The target is a transglutaminase-like cysteine peptidase from an uncultured Mailhella species.

Target sequence: MDLKKQQNWLSAMERNRKKPIFFDEKRFNSSTLWKDLKSRAAGRPLREQLNIVNRFWNLWPYRTDKEVYGKADYWAAPYEFLARSGDCEDYCIIKYYTLKELGVSVENMRIVVVRETIRNIGHAILAVYDGDDVYILDNLSDAVRPMERVRNYVPQFSVNEKHRWVHVKARR

Starting minibinder: QEIDVGLRVTKKGNGSYSFEAYLRPRGTRRSRIVTSRSMEELLKRLRKYLDDDDVEEVREAFREMLREEERR

Predicted structure:
Amino acid sequence: MDLKKQQNWLSAMERNRKKPIFFDEKRFNSSTLWKDLKSRAAGRPLREQLNIVNRFWNLWPYRTDKEVYGKADYWAAPYEFLARSGDCEDYCIIKYYTLKELGVSVENMRIVVVRETIRNIGHAILAVYDGDDVYILDNLSDAVRPMERVRNYVPQFSVNEKHRWVHVKARR
Amino acid sequence: QEIDVGLRVTKKGNGSYSFEAYLRPRGTRRSRIVTSRSMEELLKRLRKYLDDDDVEEVREAFREMLREEERR
């Protein structure tokens, strides 16, 4: 399970390397949209950058991976998300690379696969670390929330470009 | 009290491994990081915070992570 998700992530990274988010796409003028997003977010405190980026991409249309790619679990590179939309992990990926381009260190970002415990479904969020604080960007919420306020998301697996993490739920 | 445990395995330059466990009680800001080059020493330290069944789950998770690292 986590091996398959790691493979999906590695594949998305490779596709983005070959065709980065700010590559000129005919349908999406990445220079124009990037310039607008950058002018709003660059140089701002991290919390403002997170709010701007989260809200910006959350306005992009949602589509299931099956609808778009004919697969239940496809991790889209940013250029694919721009062209065809996607689901929760795809929002995480484009937000990750957007923040990276704004200067957020990859060491401080993780895409986190979670179990959402109220509906018992899979979900994905972007976790951004600022010292001891951890903030959550979620396609289901325009508000950027601290991790401690999101009790119904149980982490299972996380990745960034440098590392992977396996998560376990334990009790005292 | 539920505890979120995040595990990482890092291969060092000499071919050995470093093991890390991040512990955060659900709904709190508090966290603790435990790191060791010995899996068994790390697991021993985790017994301060986790019961035996959970420590065994962590052991198995580390073993699986090592198998995946060796396949890469």

All structures and binding effects described here are model predictions, not experimental findings.

## Mutant 1

The edit D51N removed the charge from a binder loop residue that only grazed target R171. Predicted binding was essentially unchanged, and the starting design remained the running best. The asparagine stayed just as peripheral, suggesting that the charge had contributed little.

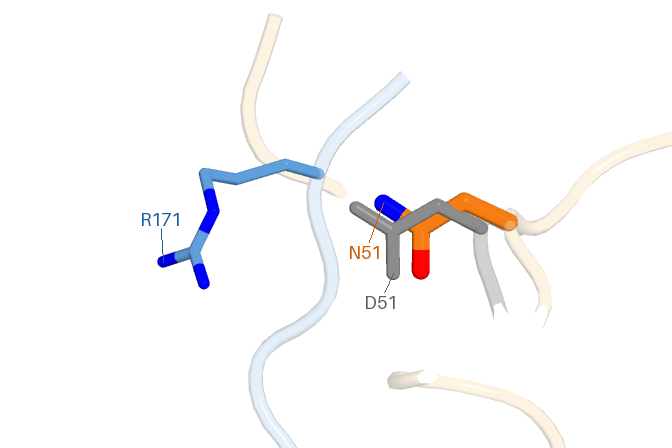
D51N beside target R171, with the old side chain gray, the new one orange and target residues blue. Each close-up shows one of several predicted models, with close polar atoms joined by dashes; a bond that most other predictions lack is treated as absent in the text.

## Mutant 2

This mutant combined L7M, R29N and R72N. In the binder's first strand, L7 had made a backbone hydrogen bond with target V166. Loop residue R29 had formed a salt bridge with target D133, while R72 sat near the like-charged target R164.

The mutant came out far behind in the prediction. The pose shifted: M7 bonded to the target backbone at R164, N29 moved to target Y129 and G131, and N72 had no lasting contact. Binder Q1 and I3 also changed backbone partners, suggesting that the strand had slipped along the target.

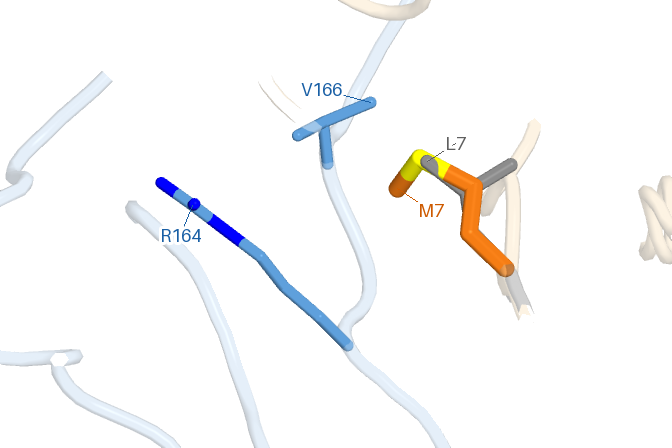
L7M with target R164 and V166, the old binder laid onto the new pose.

## Mutant 3

R26S and R29Q replaced two binder loop arginines. R26 had hydrogen-bonded to the backbone of target R151, and R29 had paired with target D133 while resting against E148.

Predicted binding was far weaker, and the binder could not be placed reliably. Shorter, neutral side chains probably lacked the reach or charge for those contacts, though either edit could have been responsible.

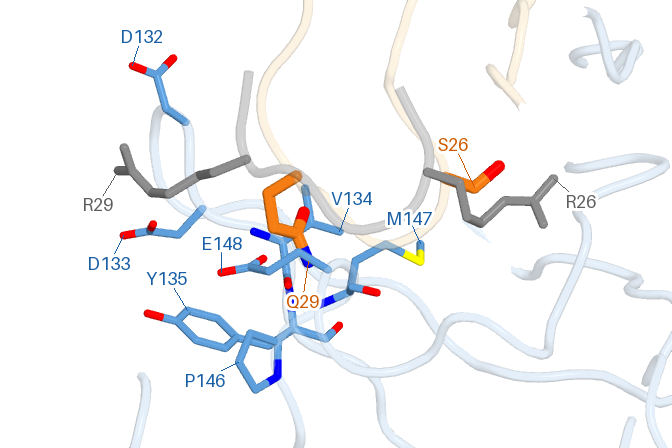
R29Q and R26S laid onto the earlier pose, near target D133, M147 and E148.

## Mutant 4

A61Q and E69L both changed the binder's second helix. A61 had lightly brushed target V166 and V168, and E69 had formed a salt bridge with target R164.

The pair fell far behind in the prediction. Q61 lay against target V166, while L69 found no stable partner. A larger polar group may have suited the valine surface poorly, but its effect could not be separated from that of the leucine.

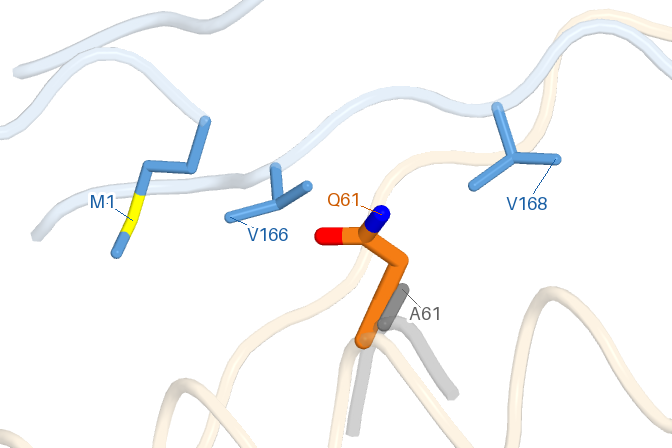
A61Q beside target M1, V166 and V168.

## Mutant 5

Next came I3L, G6M and G27H. Binder I3 had lain against target A170 and bonded to its backbone. G6, in the same strand, had skimmed target V166 and H167, and loop residue G27 had skimmed target E148 and R151.

The mutant was predicted to bind much more weakly, with no trustworthy pose. Bulky side chains replacing glycines might have crowded the interface, but no contacts were available to confirm this.

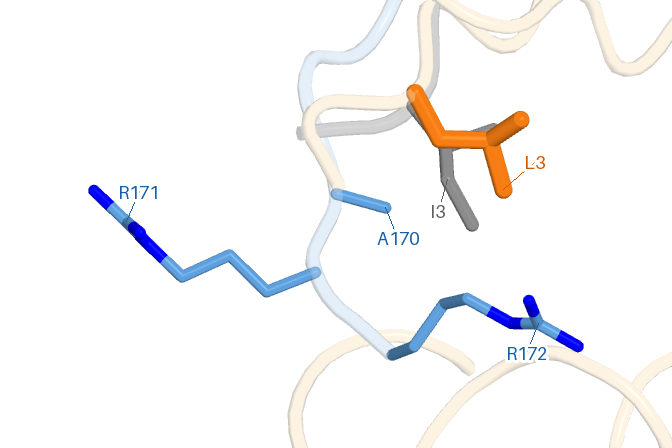
I3L laid onto the earlier pose, with target A170, R171 and R172.

## Mutant 6

R29K changed the binder residue that paired with target D133 and rested on E148. Y49H, in the first helix, replaced a tyrosine at the fringe of target R171 and R172.

This mutant came out ahead in the prediction and became the running best, carrying both edits forward. K29 kept the arginine's contacts, as a long, positive side chain could among acidic residues. H49 remained marginal, but neighboring L50 now leaned on target A170. That added packing may have helped, though neither edit was tested alone.

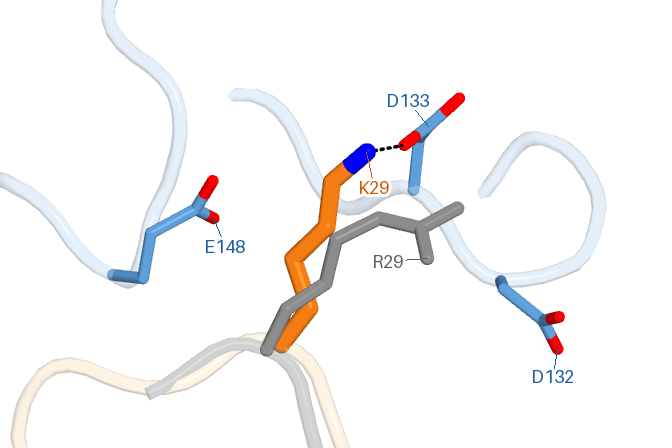
R29K with target D132, D133 and E148.

## Mutant 7

R26Q, A61T and M65V were made together. Binder R26 had bonded to the backbone of target R151 and touched V154. A61 had sat at the edge of target V166 and V168, and M65 had rested against target M1 and V166.

Binding was predicted to be far weaker, and no dependable pose emerged. Losing the arginine could have mattered, as could putting beta-branched threonine and valine into a helix, where they are generally less favorable.

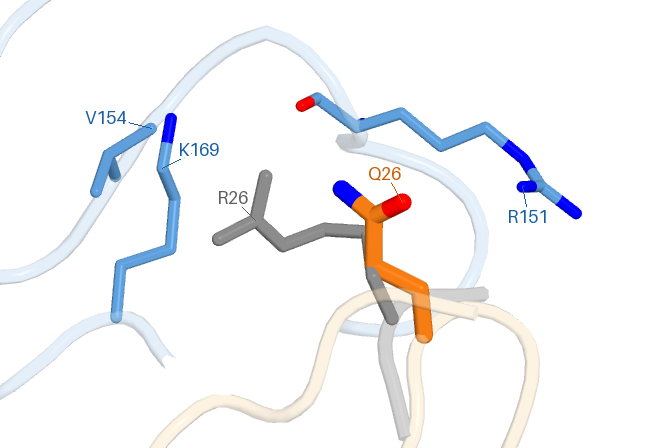
R26Q laid onto the earlier pose, near target R151, V154 and K169.

## Mutant 8

The edits were N14D, D51N and E57R. Binder N14 had no regular target contact, D51 had grazed target R171, and E57, in the second helix, had lain against target V168.

Predicted to bind more tightly, this mutant became the running best with all three edits. R57 hydrogen-bonded to the backbone of target K169, N51 made a backbone hydrogen bond with target R171, and D14 stayed clear of the interface. Since D51N alone had been neutral, the arginine's long reach was a plausible contributor, although the gain might have required the combination.

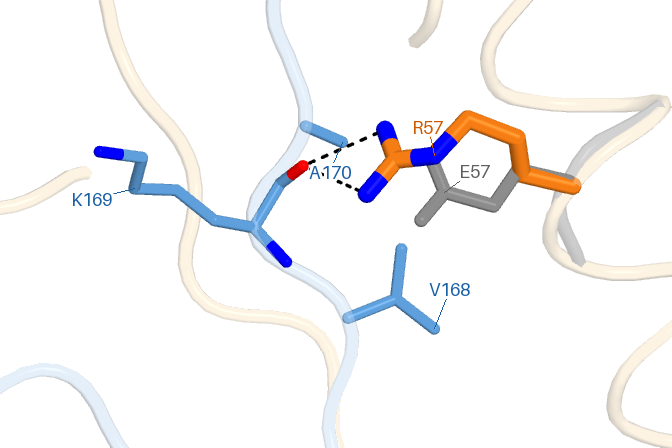
E57R with target V168, K169 and A170.

## Mutant 9

Q1L, D4L and L7G altered the binder's opening segment. Q1 and L7 had made backbone hydrogen bonds with target R172 and V166, respectively, while D4 had only brushed target P155 and V168.

The prediction put this mutant far behind and gave no reliable placement. Glycine can still make backbone bonds, but its flexibility may have loosened the strand. The new leucines could also have contributed.

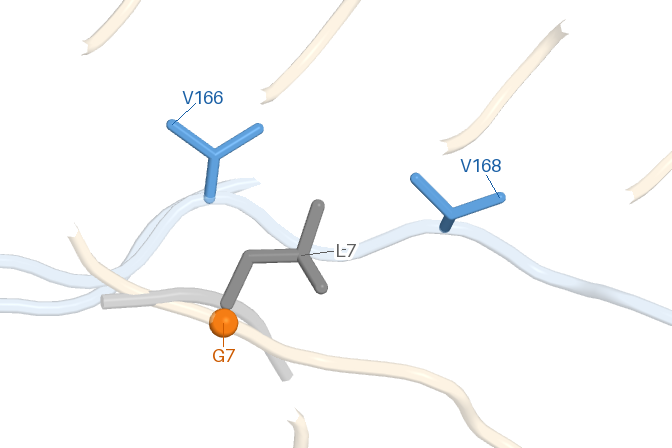
L7G laid onto the earlier pose, with target V166 and V168.

## Mutant 10

V5E changed a residue in the binder's first strand that both bonded to the backbone of target V168 and nestled against it.

This single edit was predicted to weaken binding greatly, leaving the pose uncertain. Valine favors strands and suits a hydrophobic neighbor. Glutamate probably lost both advantages and brought a charge that was costly to bury.

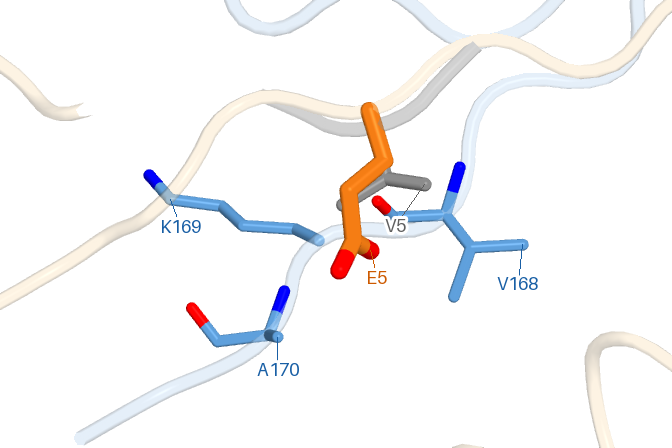
V5E beside target V168, K169 and A170.

## Mutant 11

E68S shortened a residue in the binder's second helix that had rested against target M1. The mutant came out about level in the prediction and was not kept. S68 hydrogen-bonded to target R164, and binder R57 settled against target V168. A new hydrogen bond at this end of the helix apparently brought no net benefit.

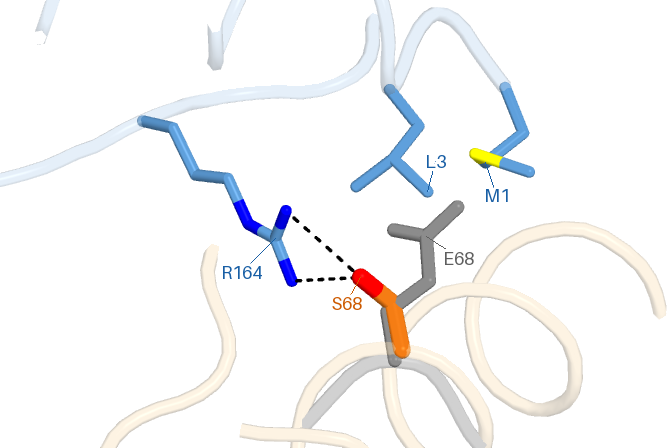
E68S with target M1, L3 and R164.

## Mutant 12

Q1D and L50Y changed two binder loop residues. Q1 had bonded to the backbone of target R172, and L50 had leaned on target A170.

Much weaker binding was predicted. The binder adopted a different pose, with D1 bonding to the backbone of target A170 and Y50 lying against target V168. The larger ring may not have fitted the leucine's place, although the new charge could also have favored the move.

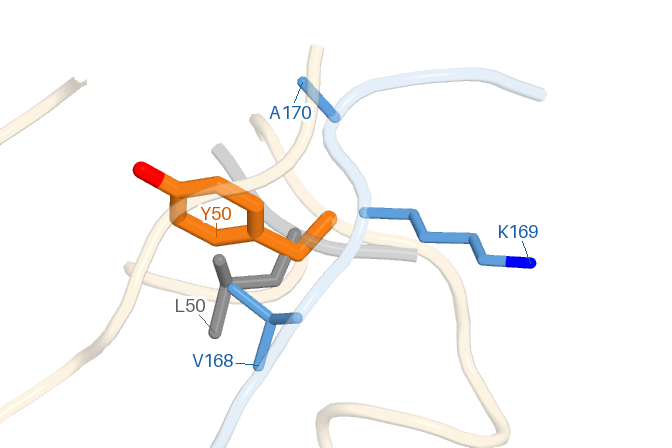
L50Y with target V168, K169 and A170, the old binder laid onto the new pose.

## Mutant 13

E69D shortened the binder's acidic side chain that formed a salt bridge with target R164. Predicted binding hardly changed, so the running best stood. D69 made only glancing contact with that arginine, suggesting that the bridge was dispensable.

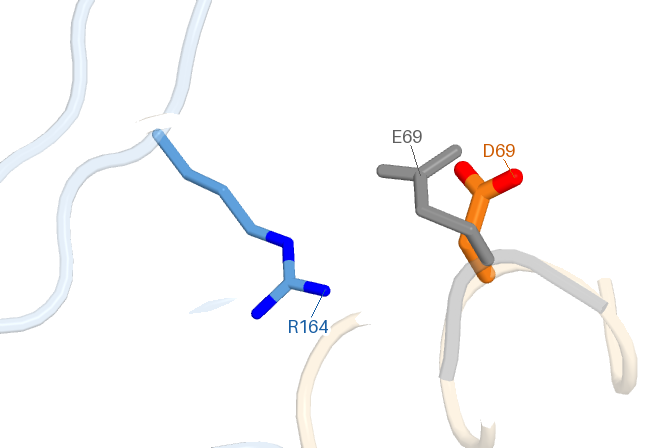
E69D beside target R164.

## Mutant 14

R26V was paired with E69V. Binder R26 had hydrogen-bonded to the backbone of target R151 and Y153, and E69 had paired with target R164.

The mutant finished far behind in the prediction. Both valines had little contact with those partners, and a new salt bridge from binder R30 to target D132 did not compensate. Because mutant 13 had tolerated losing the bridge at position 69, the lost R26 bonds were the likelier cause, though valine in the helix may have added to the cost.

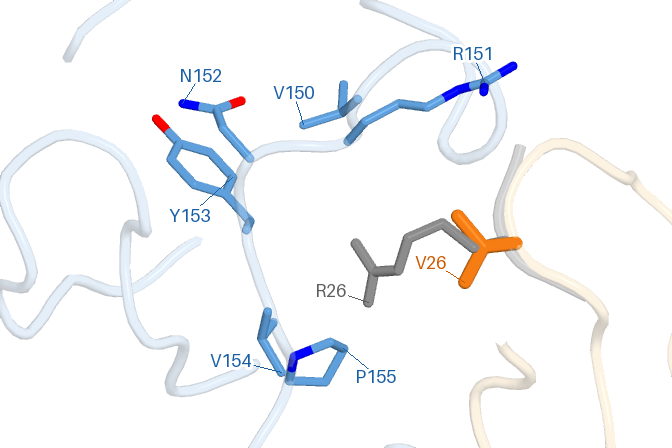
R26V near target R151, Y153, V154 and P155.

## Mutant 15

E69P placed proline at the same helix position, replacing the glutamate that paired with target R164. It came out roughly even in the prediction and was not retained. P69 scarcely reached the arginine, while binder E68 and E70 picked up contacts with it. Proline usually disrupts helices, but this close to the chain's end there was probably little to disrupt.

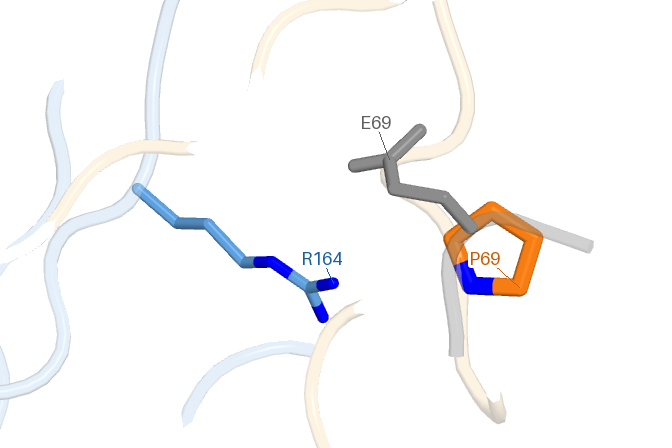
E69P beside target R164.

## Mutant 16

G6S added a small polar side chain to the binder's first strand, where glycine had only skimmed target V166 and H167.

The mutant was predicted to bind more tightly and became the running best. S6 hydrogen-bonded to target R110 and fitted against W165 and H167. Binder R24 also gained a salt bridge with target E148 and a hydrogen bond to the backbone of D132. Serine probably filled a small space while satisfying a polar neighbor, and this time the gain belonged to one edit.

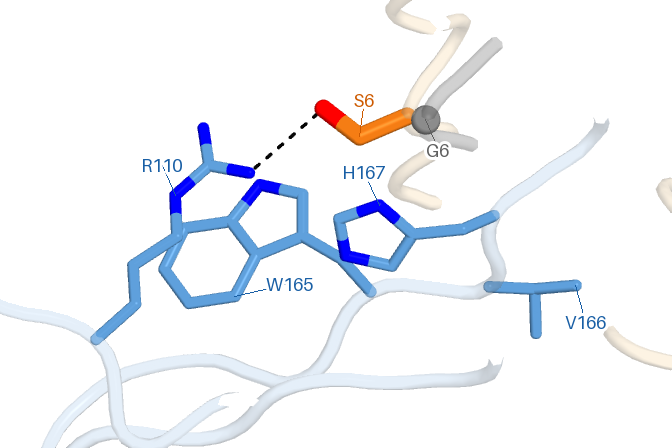
G6S with target R110, W165, V166 and H167.

## Mutant 17

This mutant carried D4P, R24L and K29D. Binder D4 had brushed target P155 and V168. R24, in the second strand, had engaged target D132 and E148, and K29 had paired with target D133.

It landed far behind in the prediction. The pose shifted, with L24 only grazing target V134 and M147, D29 pairing with target R172, and binder R26 losing its backbone bonds. Removing positive charge opposite an acidic patch probably hurt, and P4 may have distorted the strand.

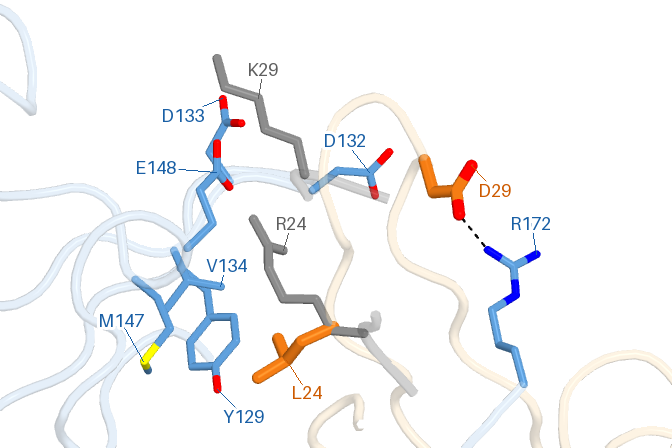
R24L and K29D with target residues including D132, D133, E148 and R172.

## Mutant 18

E2N, S6M and R26V were combined. Binder E2 had formed a salt bridge with target K169, S6 had hydrogen-bonded to target R110, and R26 had bonded to the backbone of target R151 and Y153.

Predicted binding was weaker, and the running best was kept. In a different pose, N2 was barely in reach of target K169, M6 lay against target H163 and W165, and V26 had no consistent contact. Each edit gave up a polar interaction, so the cost may have been shared.

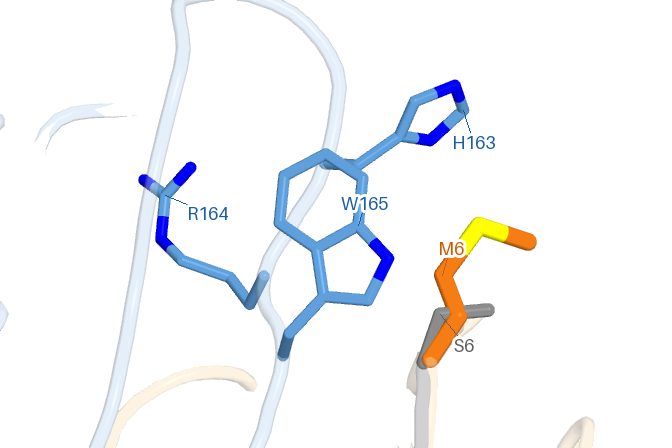
S6M with target H163, R164 and W165, the old binder laid onto the new pose.

## The final design

Mutant 16 was the best overall, carrying G6S, N14D, R29K, Y49H, D51N and E57R. It came out far ahead of the starting design in the prediction, with a confidently modelled interface.

Final sequence: QEIDVSLRVTKKGDGSYSFEAYLRPRGTKRSRIVTSRSMEELLKRLRKHLNDDDVERVREAFREMLREEERR

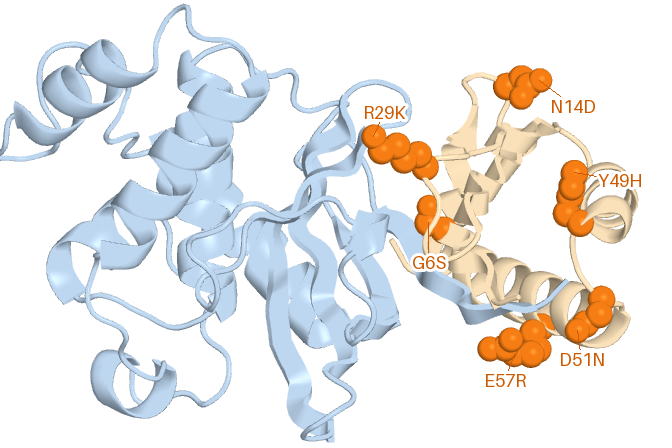
The final complex, with the target pale blue, the binder pale orange and side chains that differ from the start as orange spheres.

## What this target wants

The predictions favored a binder strand paired with the target's V166–R172 stretch through the backbone of binder positions 1, 3, 5 and 7. The clearest side-chain preferences, each from a single edit, were hydrophobic valine over glutamate at position 5 and serine over glycine at position 6, facing target R110. Alongside them, binder E2 paired with target K169, and R8 lay against target H163 and W165.

Long, positive side chains were favored at binder positions 24 and 29, facing the target's acidic D132, D133 and E148. Arginines at 26 and 57 reached the target backbone, while hydrophobic L50 and M65 covered target A170 and V166. Evidence for these positions came from combined edits and was less certain.

The predictions argued against charge at position 5 and, more tentatively, against bulk at 6, glycine or proline in the pairing strand, replacing R26 and losing positive charge at 24 or 29. Near target R164, binder position 68 tolerated serine and position 69 tolerated aspartate or proline, although leucine and valine at 69 appeared only in mutants predicted to bind far more weakly.